The binder covered a largely nonpolar surface of its target, an Lrp-family DNA-binding transcriptional regulator from Pseudomonadota, where a helix lay beside an exposed strand. Every structure described here, and every gain, loss or tie in binding, was computed rather than measured.

Target sequence: MAESDRKLNLDPTDLRVLELLQNNASLSNQDLAAAAHTSPATCLRRVKRLVEAGVIERRVAILSPEKLGAGLTVLAEITLDRQGAEHLAAFEARAVAEPAVQQCYRVSPGPDFMLVMQAPDMAGYHALVQRLFTQDANVRNVKAFFNVHRAKFEPRIALPVIA

Starting binder sequence: SRHAHQFINSIVEFAGAVLEYYPGDPERVRRLLEDILGALDPEERRMFLERYRRKVAEQERARQ

Co-folded model of the target and the binder:
Amino acid sequence: MAESDRKLNLDPTDLRVLELLQNNASLSNQDLAAAAHTSPATCLRRVKRLVEAGVIERRVAILSPEKLGAGLTVLAEITLDRQGAEHLAAFEARAVAEPAVQQCYRVSPGPDFMLVMQAPDMAGYHALVQRLFTQDANVRNVKAFFNVHRAKFEPRIALPVIA
Amino acid sequence: SRHAHQFINSIVEFAGAVLEYYPGDPERVRRLLEDILGALDPEERRMFLERYRRKVAEQERARQ
């Protein structure tokens, strides 16, 4: 069986680089290369290739809502009346266009979408609810779950073990 | 309208949960209530306050 296409052939060094960056993307290239057991020049080329291939989608800071004076994190189950592919795509496009919608998933079974929303305050959330849900006749039901406490937020992905 | 009732009920439950989860931090629920009330129109505010008072009373009775 063939592996993925040539751009996505990940060797053990690639996996080590990815794991190190998942845990700390602030590492200098020199420190990253040393920890991944490769040269700085090779490490730089590998990271560039991983970014160009889309394996590394983005590198961002994760901020503390608590220390910033918090906004509102709201998880929501969305059910539409009309659930054909065009209707799902139309709602999805509107949700993705909202800056306050942090995450949007088409899900099964149950509701049609799960959203994670981050609003700066209740006025912002109320306005979002009006724009995204109340004014959309195809939105049948919104079940909102407000975050009381964020016990864990770690968007890491387990990587295959390679000897 | 149905969405309006669901919205108000969800933020009433949220405020109640914050009050229970952070009993040693009364300023936290006060700031949340100010944020909520500032975002609501007069009818929404009336609905929220009526239901919130009922929620708090229920929580107080359950604590005894």

The target helix presented Met122, Ala123, Tyr125, His126 and Val129, while the strand and adjoining loop ran from Arg140 to His149. The binder, a helical miniprotein, laid its first helix across both, with its second helix near Met122. It had 64 residues, so all higher numbers below belong to the target. Each design was made from, and compared with, the best so far, called the parent.

## Design 1

The Arg28Lys and Ile36Leu variant, modelled with the target, seemed a much weaker binder than its parent. Arg28 had formed a salt bridge with target Glu66, and Ile36 had packed against Met122. Both mutations preserved chemical class but altered shape. No reliable complex emerged, so neither could be singled out.

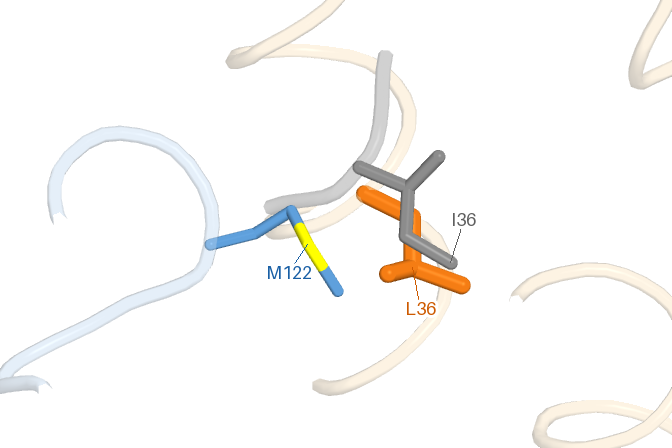
Binder mutation Ile36Leu beside target Met122, with the old side chain gray, the new one orange and target residues blue, as in all the close-ups. The close-ups each come from a single predicted structure, whose polar contacts are dashed; the text counts only contacts that most of the models share.

## Design 2

With Gln6Ala and Asp35Ile, predicted affinity fell sharply. Gln6 had hydrogen-bonded to target Asn141. Asp35, despite lying against the similarly charged Asp121, had packed on Met122 and hydrogen-bonded to its backbone. Neither new side chain could form hydrogen bonds, and the binder found no convincing placement.

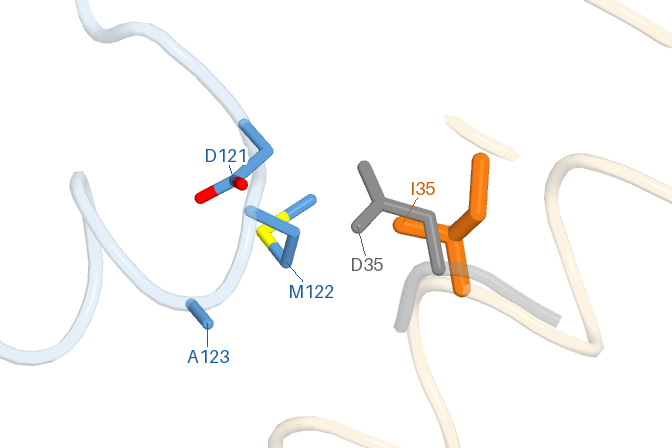
Asp35Ile near target Asp121, Met122 and Ala123.

## Design 3

Arg2Lys with Asp35Gly underperformed the parent in the predictions. Lys2 lost arginine's hydrogen bond to the target backbone at Arg140, and Gly35 only grazed Met122. Relief from charge repulsion at Asp121, and a new bond from binder His3 to the Val139 backbone, apparently did not compensate.

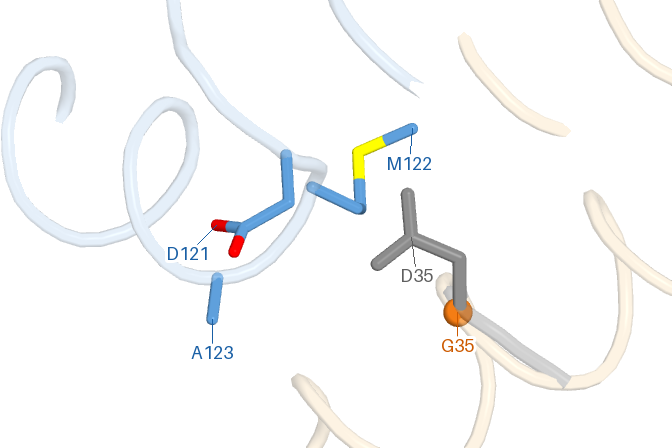
Asp35Gly near target Asp121, Met122 and Ala123.

## Design 4

Modelling placed Tyr21Leu about level with the parent, which was retained. Tyr21 had packed against target Val148 and His149, whereas leucine reached only Val148. The aromatic ring and its contact with His149 therefore seemed dispensable.

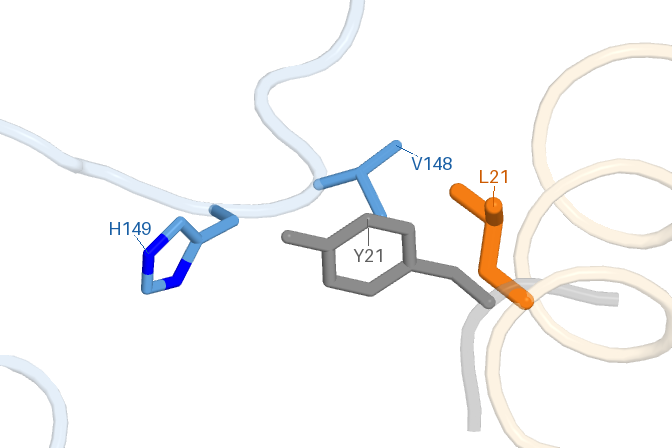
Tyr21Leu beside target Val148 and His149.

## Design 5

The Asp35Glu and Ala39Gly variant was predicted to bind much more weakly. Glu35 reproduced the contacts of aspartate, including the backbone hydrogen bond. Gly39, however, gave up alanine's packing on target Met122 and Ala123, merely brushing Ala123 and His126. The missing methyl group and glycine's poor helix propensity were plausible causes, although the longer glutamate could also have contributed.

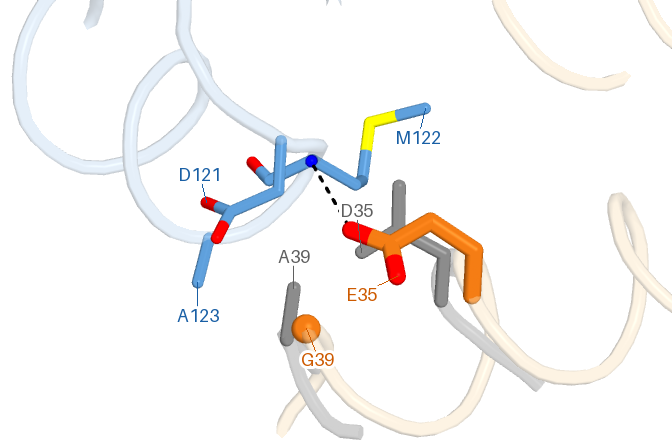
Asp35Glu and Ala39Gly near target Asp121, Met122 and Ala123.

## Design 6

Phe14Ile greatly worsened computed affinity. The phenylalanine ring had spanned target Leu72, Phe146 and Val148, and with isoleucine no dependable complex was obtained. A shorter side chain, branched close to the backbone, probably fitted this broad patch poorly despite being hydrophobic.

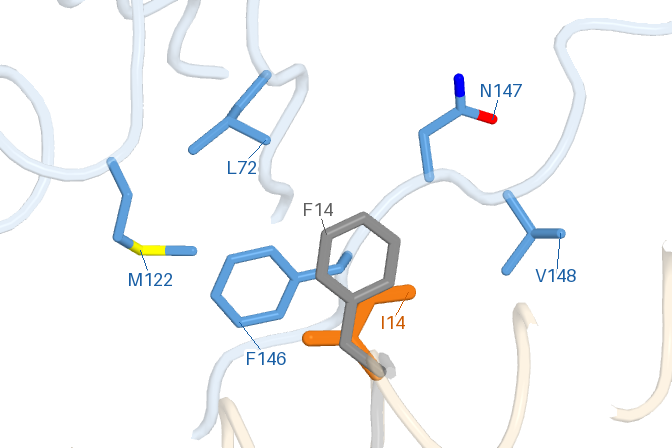
Phe14Ile among target Leu72, Met122, Phe146 and Val148.

## Design 7

Gln6Tyr with Ser10Val fell short of the parent in modelled binding. Tyr6 exchanged the hydrogen bond to target Asn141 for one to the Ala144 backbone, and Val10 packed on Phe146, which serine had scarcely reached. Elsewhere, binder Phe7 lost Val129 and Glu44 lost its bond to His126, suggesting that local gains had come at a cost to the wider fit.

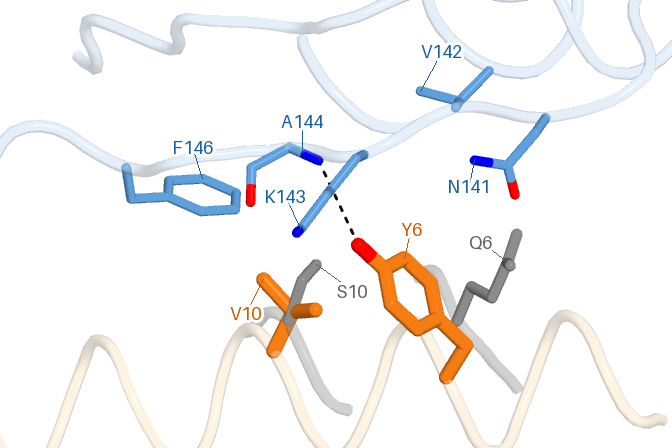
Gln6Tyr and Ser10Val along target residues Asn141 to Ala144 and Phe146.

## Design 8

The calculations put Ile11Phe with Asp35Phe far below the parent. Ile11 had packed against target Met122 and Phe146, and Asp35 had also touched Met122. Two new rings may have crowded that methionine while removing the hydrogen bond to its backbone, but there was no trustworthy pose in which to check.

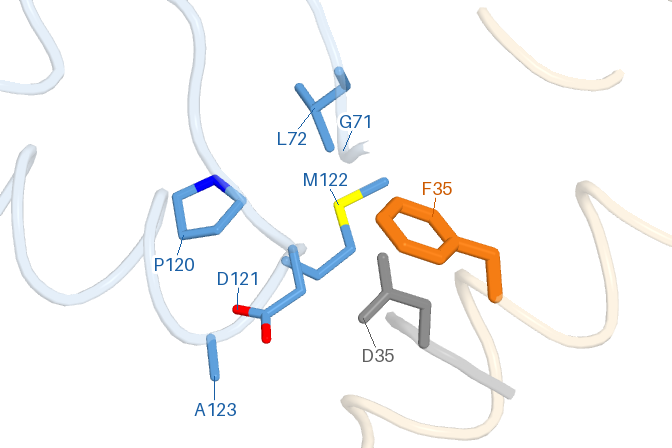
Asp35Phe near target Leu72, Asp121, Met122 and Ala123.

## Design 9

In the modelled complex, the Phe14Gln variant seemed a weaker binder. Glutamine kept contact with target Phe146 but lost Leu72 and Val148, and binder Asp35 no longer packed on Asp121. His3 and Gln6 gained hydrogen bonds to the target backbone. The penalty was milder than with isoleucine, implying that shape mattered at position 14 as well as hydrophobicity.

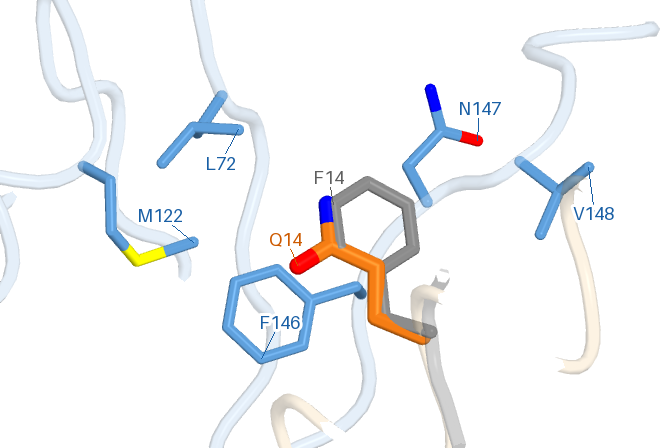
Phe14Gln among target Leu72, Met122, Phe146 and Val148.

## Design 10

Predicted affinity dropped steeply with Asp35Tyr, and no credible binding pose remained. This lone mutation showed that removing the negative charge beside target Asp121 was not necessarily helpful. Aspartate's compact fit and its hydrogen bond to the Met122 backbone were probably worth more than the repulsion cost.

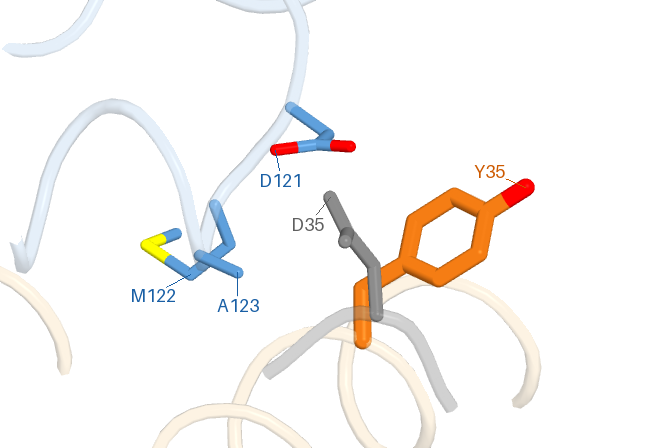
Asp35Tyr near target Asp121, Met122 and Ala123.

## Design 11

His3Leu outperformed the parent in predicted binding and was carried forward. Histidine had only skimmed target Thr134, Val139 and Arg140, whereas leucine packed against Asn141 and Val142. Binder Gln6 also gained a hydrogen bond to the Val142 backbone. The nonpolar side chain seemed to seat this end of the first helix more snugly on the strand.

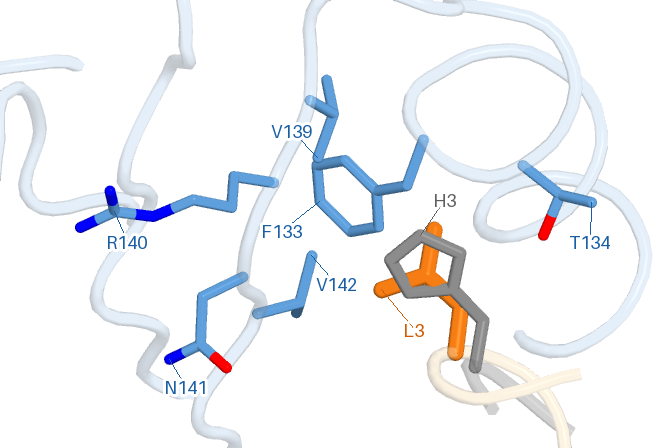
His3Leu near target Phe133, Thr134 and residues Val139 to Val142.

## Design 12

Modelling placed Ser10Asp with Tyr21Gln above the parent, and both mutations were kept. Where serine had made only glancing contacts, Asp10 formed a salt bridge with target Lys143, packed on Ala144 and hydrogen-bonded to its backbone. Gln21 loosened the contact with Val148, while binder Gln6 lost its hydrogen bonds and Arg28 its salt bridge. Charge pairing at position 10 was the likelier source of the gain, though it was not tested alone.

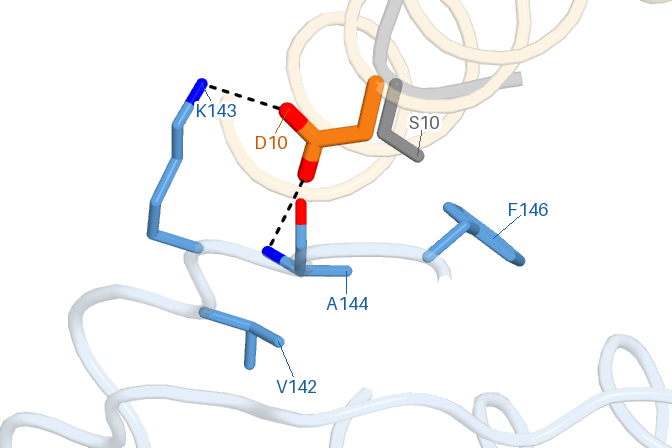
Ser10Asp beside target Val142, Lys143, Ala144 and Phe146.

## Design 13

The Ala4Gln variant seemed, by computation, about as good a binder as its parent, which stayed in place. Neither alanine nor glutamine made a persistent contact with the target, consistent with a position outside the interface.

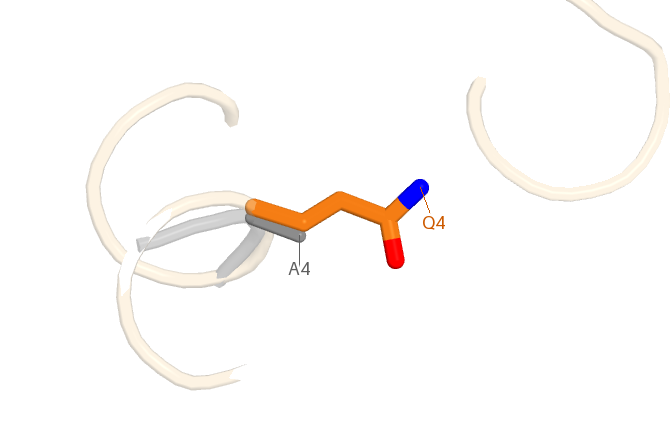
Ala4Gln, with no target residue close enough to be drawn.

## Design 14

Tyr22Lys with Glu44Asp lowered predicted affinity. Tyr22 had packed on target Val148 and hydrogen-bonded to its backbone, and Glu44 had packed on and bonded to His126. Neither replacement held a stable contact, perhaps because lysine lacked the ring and aspartate the reach. New contacts from binder Gln21, Arg28 and Ala39 did not appear to make up the loss.

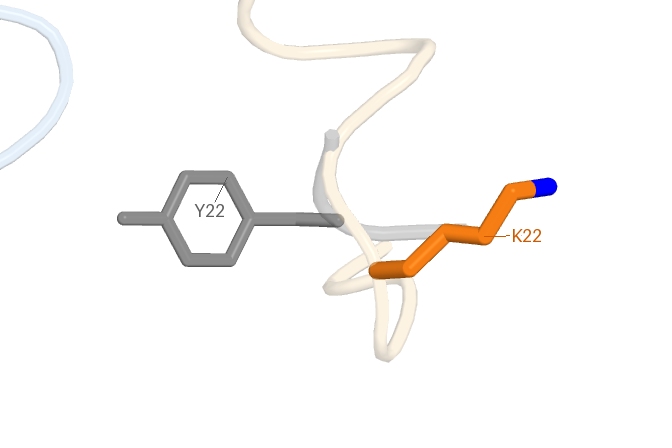
Tyr22Lys, with the old binder laid onto the new pose and no target residue close enough to be drawn.

## Design 15

Ala4Gln with Phe7Met surpassed the parent in the predictions and replaced it. Gln4 again stayed clear of the target and had been neutral alone, which pointed to Met7. Methionine retained phenylalanine's packing on target His126 and Val129 but lost Tyr125, while binder Phe14 gained contact with Met122. A slimmer, flexible side chain may have let the helix settle better.

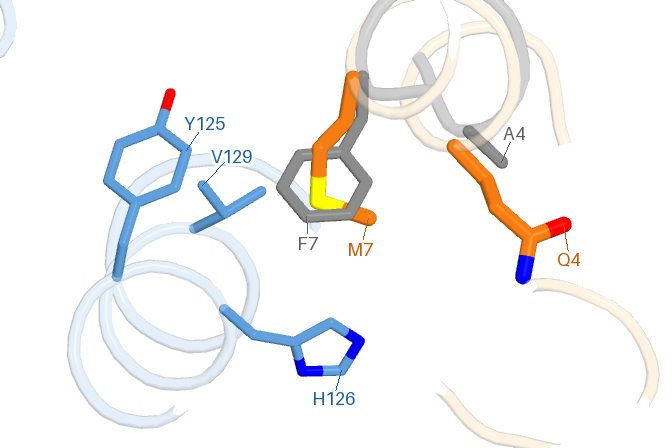
Phe7Met and Ala4Gln, shown with target Tyr125, His126 and Val129.

## Design 16

The calculations placed Met7Gln with Glu44Thr far below the parent. Gln7 hardly reached target Val129 and Thr44 made no lasting contact, so both positions let go of His126. Binder Leu3 lost Asn141, and Asp10 lost its salt bridge and hydrogen bond, although Tyr22 and Arg28 gained polar contacts. Glutamine resembled methionine in size, so its polarity was one possible cause.

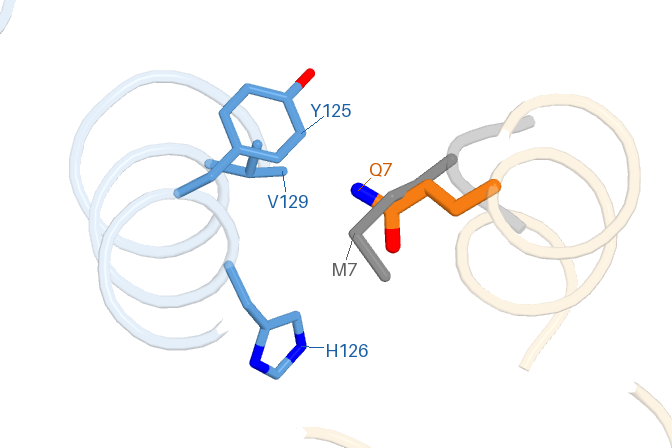
Met7Gln beside target Tyr125, His126 and Val129.

## Design 17

Modelled with the target, the Phe14Leu and Leu40Val variant seemed a far weaker binder. Leu14 kept Phe146 but lost Leu72, Met122 and Val148, and the contacts of binder Leu3 and Asp10 with the strand also suffered. Residue 40 only brushed His126 before and after. The earlier mutations at position 14 made loss of the ring the more likely explanation.

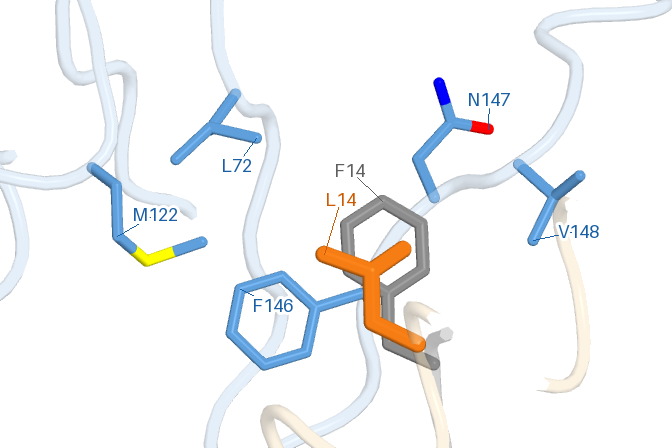
Phe14Leu among target Leu72, Met122, Phe146 and Val148.

## Design 18

Computed affinity declined greatly with Gln6Asn and Ile11Asn. Asn6 hydrogen-bonded to target Asn141, which Gln6 only grazed in this parent. Asn11 retained Met122 but lost Phe146, and binder Glu44 lost its bond to His126. Placing a polar amide in a hydrophobic patch probably cost more than the new hydrogen bond returned.

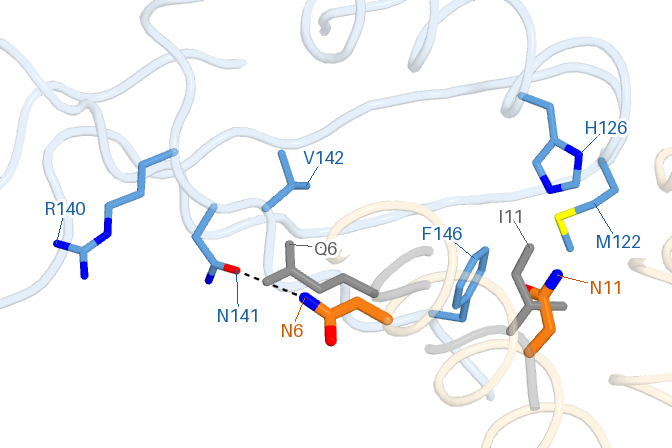
Ile11Asn and Gln6Asn near target Met122, His126, Asn141 and Phe146.

## Design 19

Gln6Tyr with Ala39Leu underperformed the parent by a wide predicted margin. Tyr6 lost even glutamine's light contact with the target. Leu39 added His126 to alanine's packing on Met122 and Ala123, but binder Met7 lost His126 and Val129, and Leu3 lost Asn141, while Ala17 and Gln21 gained contact around Val148. The larger leucine may have tilted the binder, although Tyr6 could have shared responsibility.

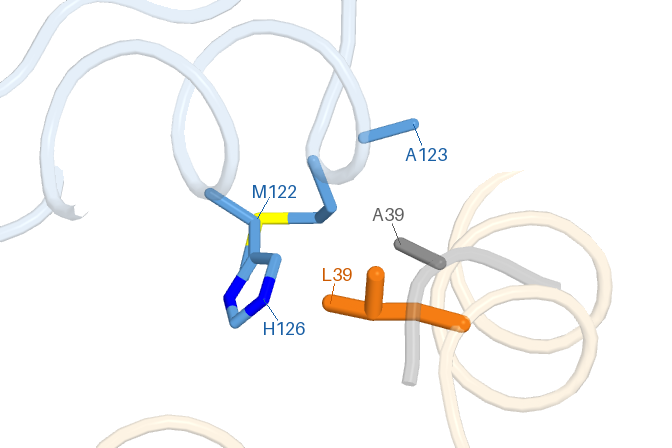
Ala39Leu beside target Met122, Ala123 and His126.

## The final design

Design 15 was the best overall, carrying His3Leu, Ala4Gln, Phe7Met, Ser10Asp and Tyr21Gln. It was predicted to bind far better than the starting design, with a confidently modelled interface.

Final binder sequence: SRLQHQMINDIVEFAGAVLEQYPGDPERVRRLLEDILGALDPEERRMFLERYRRKVAEQERARQ

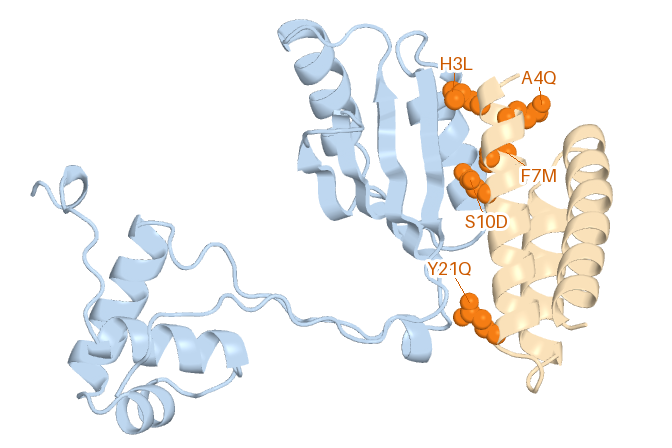
The whole final complex, with the target pale blue, the binder pale orange and side chains that differ from the start as orange spheres.

## What the target wanted

The predictions favored a nonpolar stripe along the binder's first helix: Leu3 against target Phe133 and Asn141, Met7 against His126 and Val129, Ile11 against Met122 and Phe146, and Phe14 across Leu72, Met122, Phe146 and Val148. Beside it, they favored an aspartate at position 10 to engage Lys143 and the Ala144 backbone.

On the second helix, the preferred designs surrounded target Met122 with a compact, hydrogen-bonding Asp35, a hydrophobic Ile36 and a small Ala39. At the margins, they kept the ring of Tyr22 on Val148 and the long side chain of Glu44 reaching His126. Positions 4 and 21 appeared more tolerant.

The predictions most clearly disfavored replacing the ring at position 14 or introducing one at position 35. Evidence from paired mutations, which was less certain, also argued against polar residues at positions 7 and 11, glycine or leucine at 39, and shorter side chains at 44.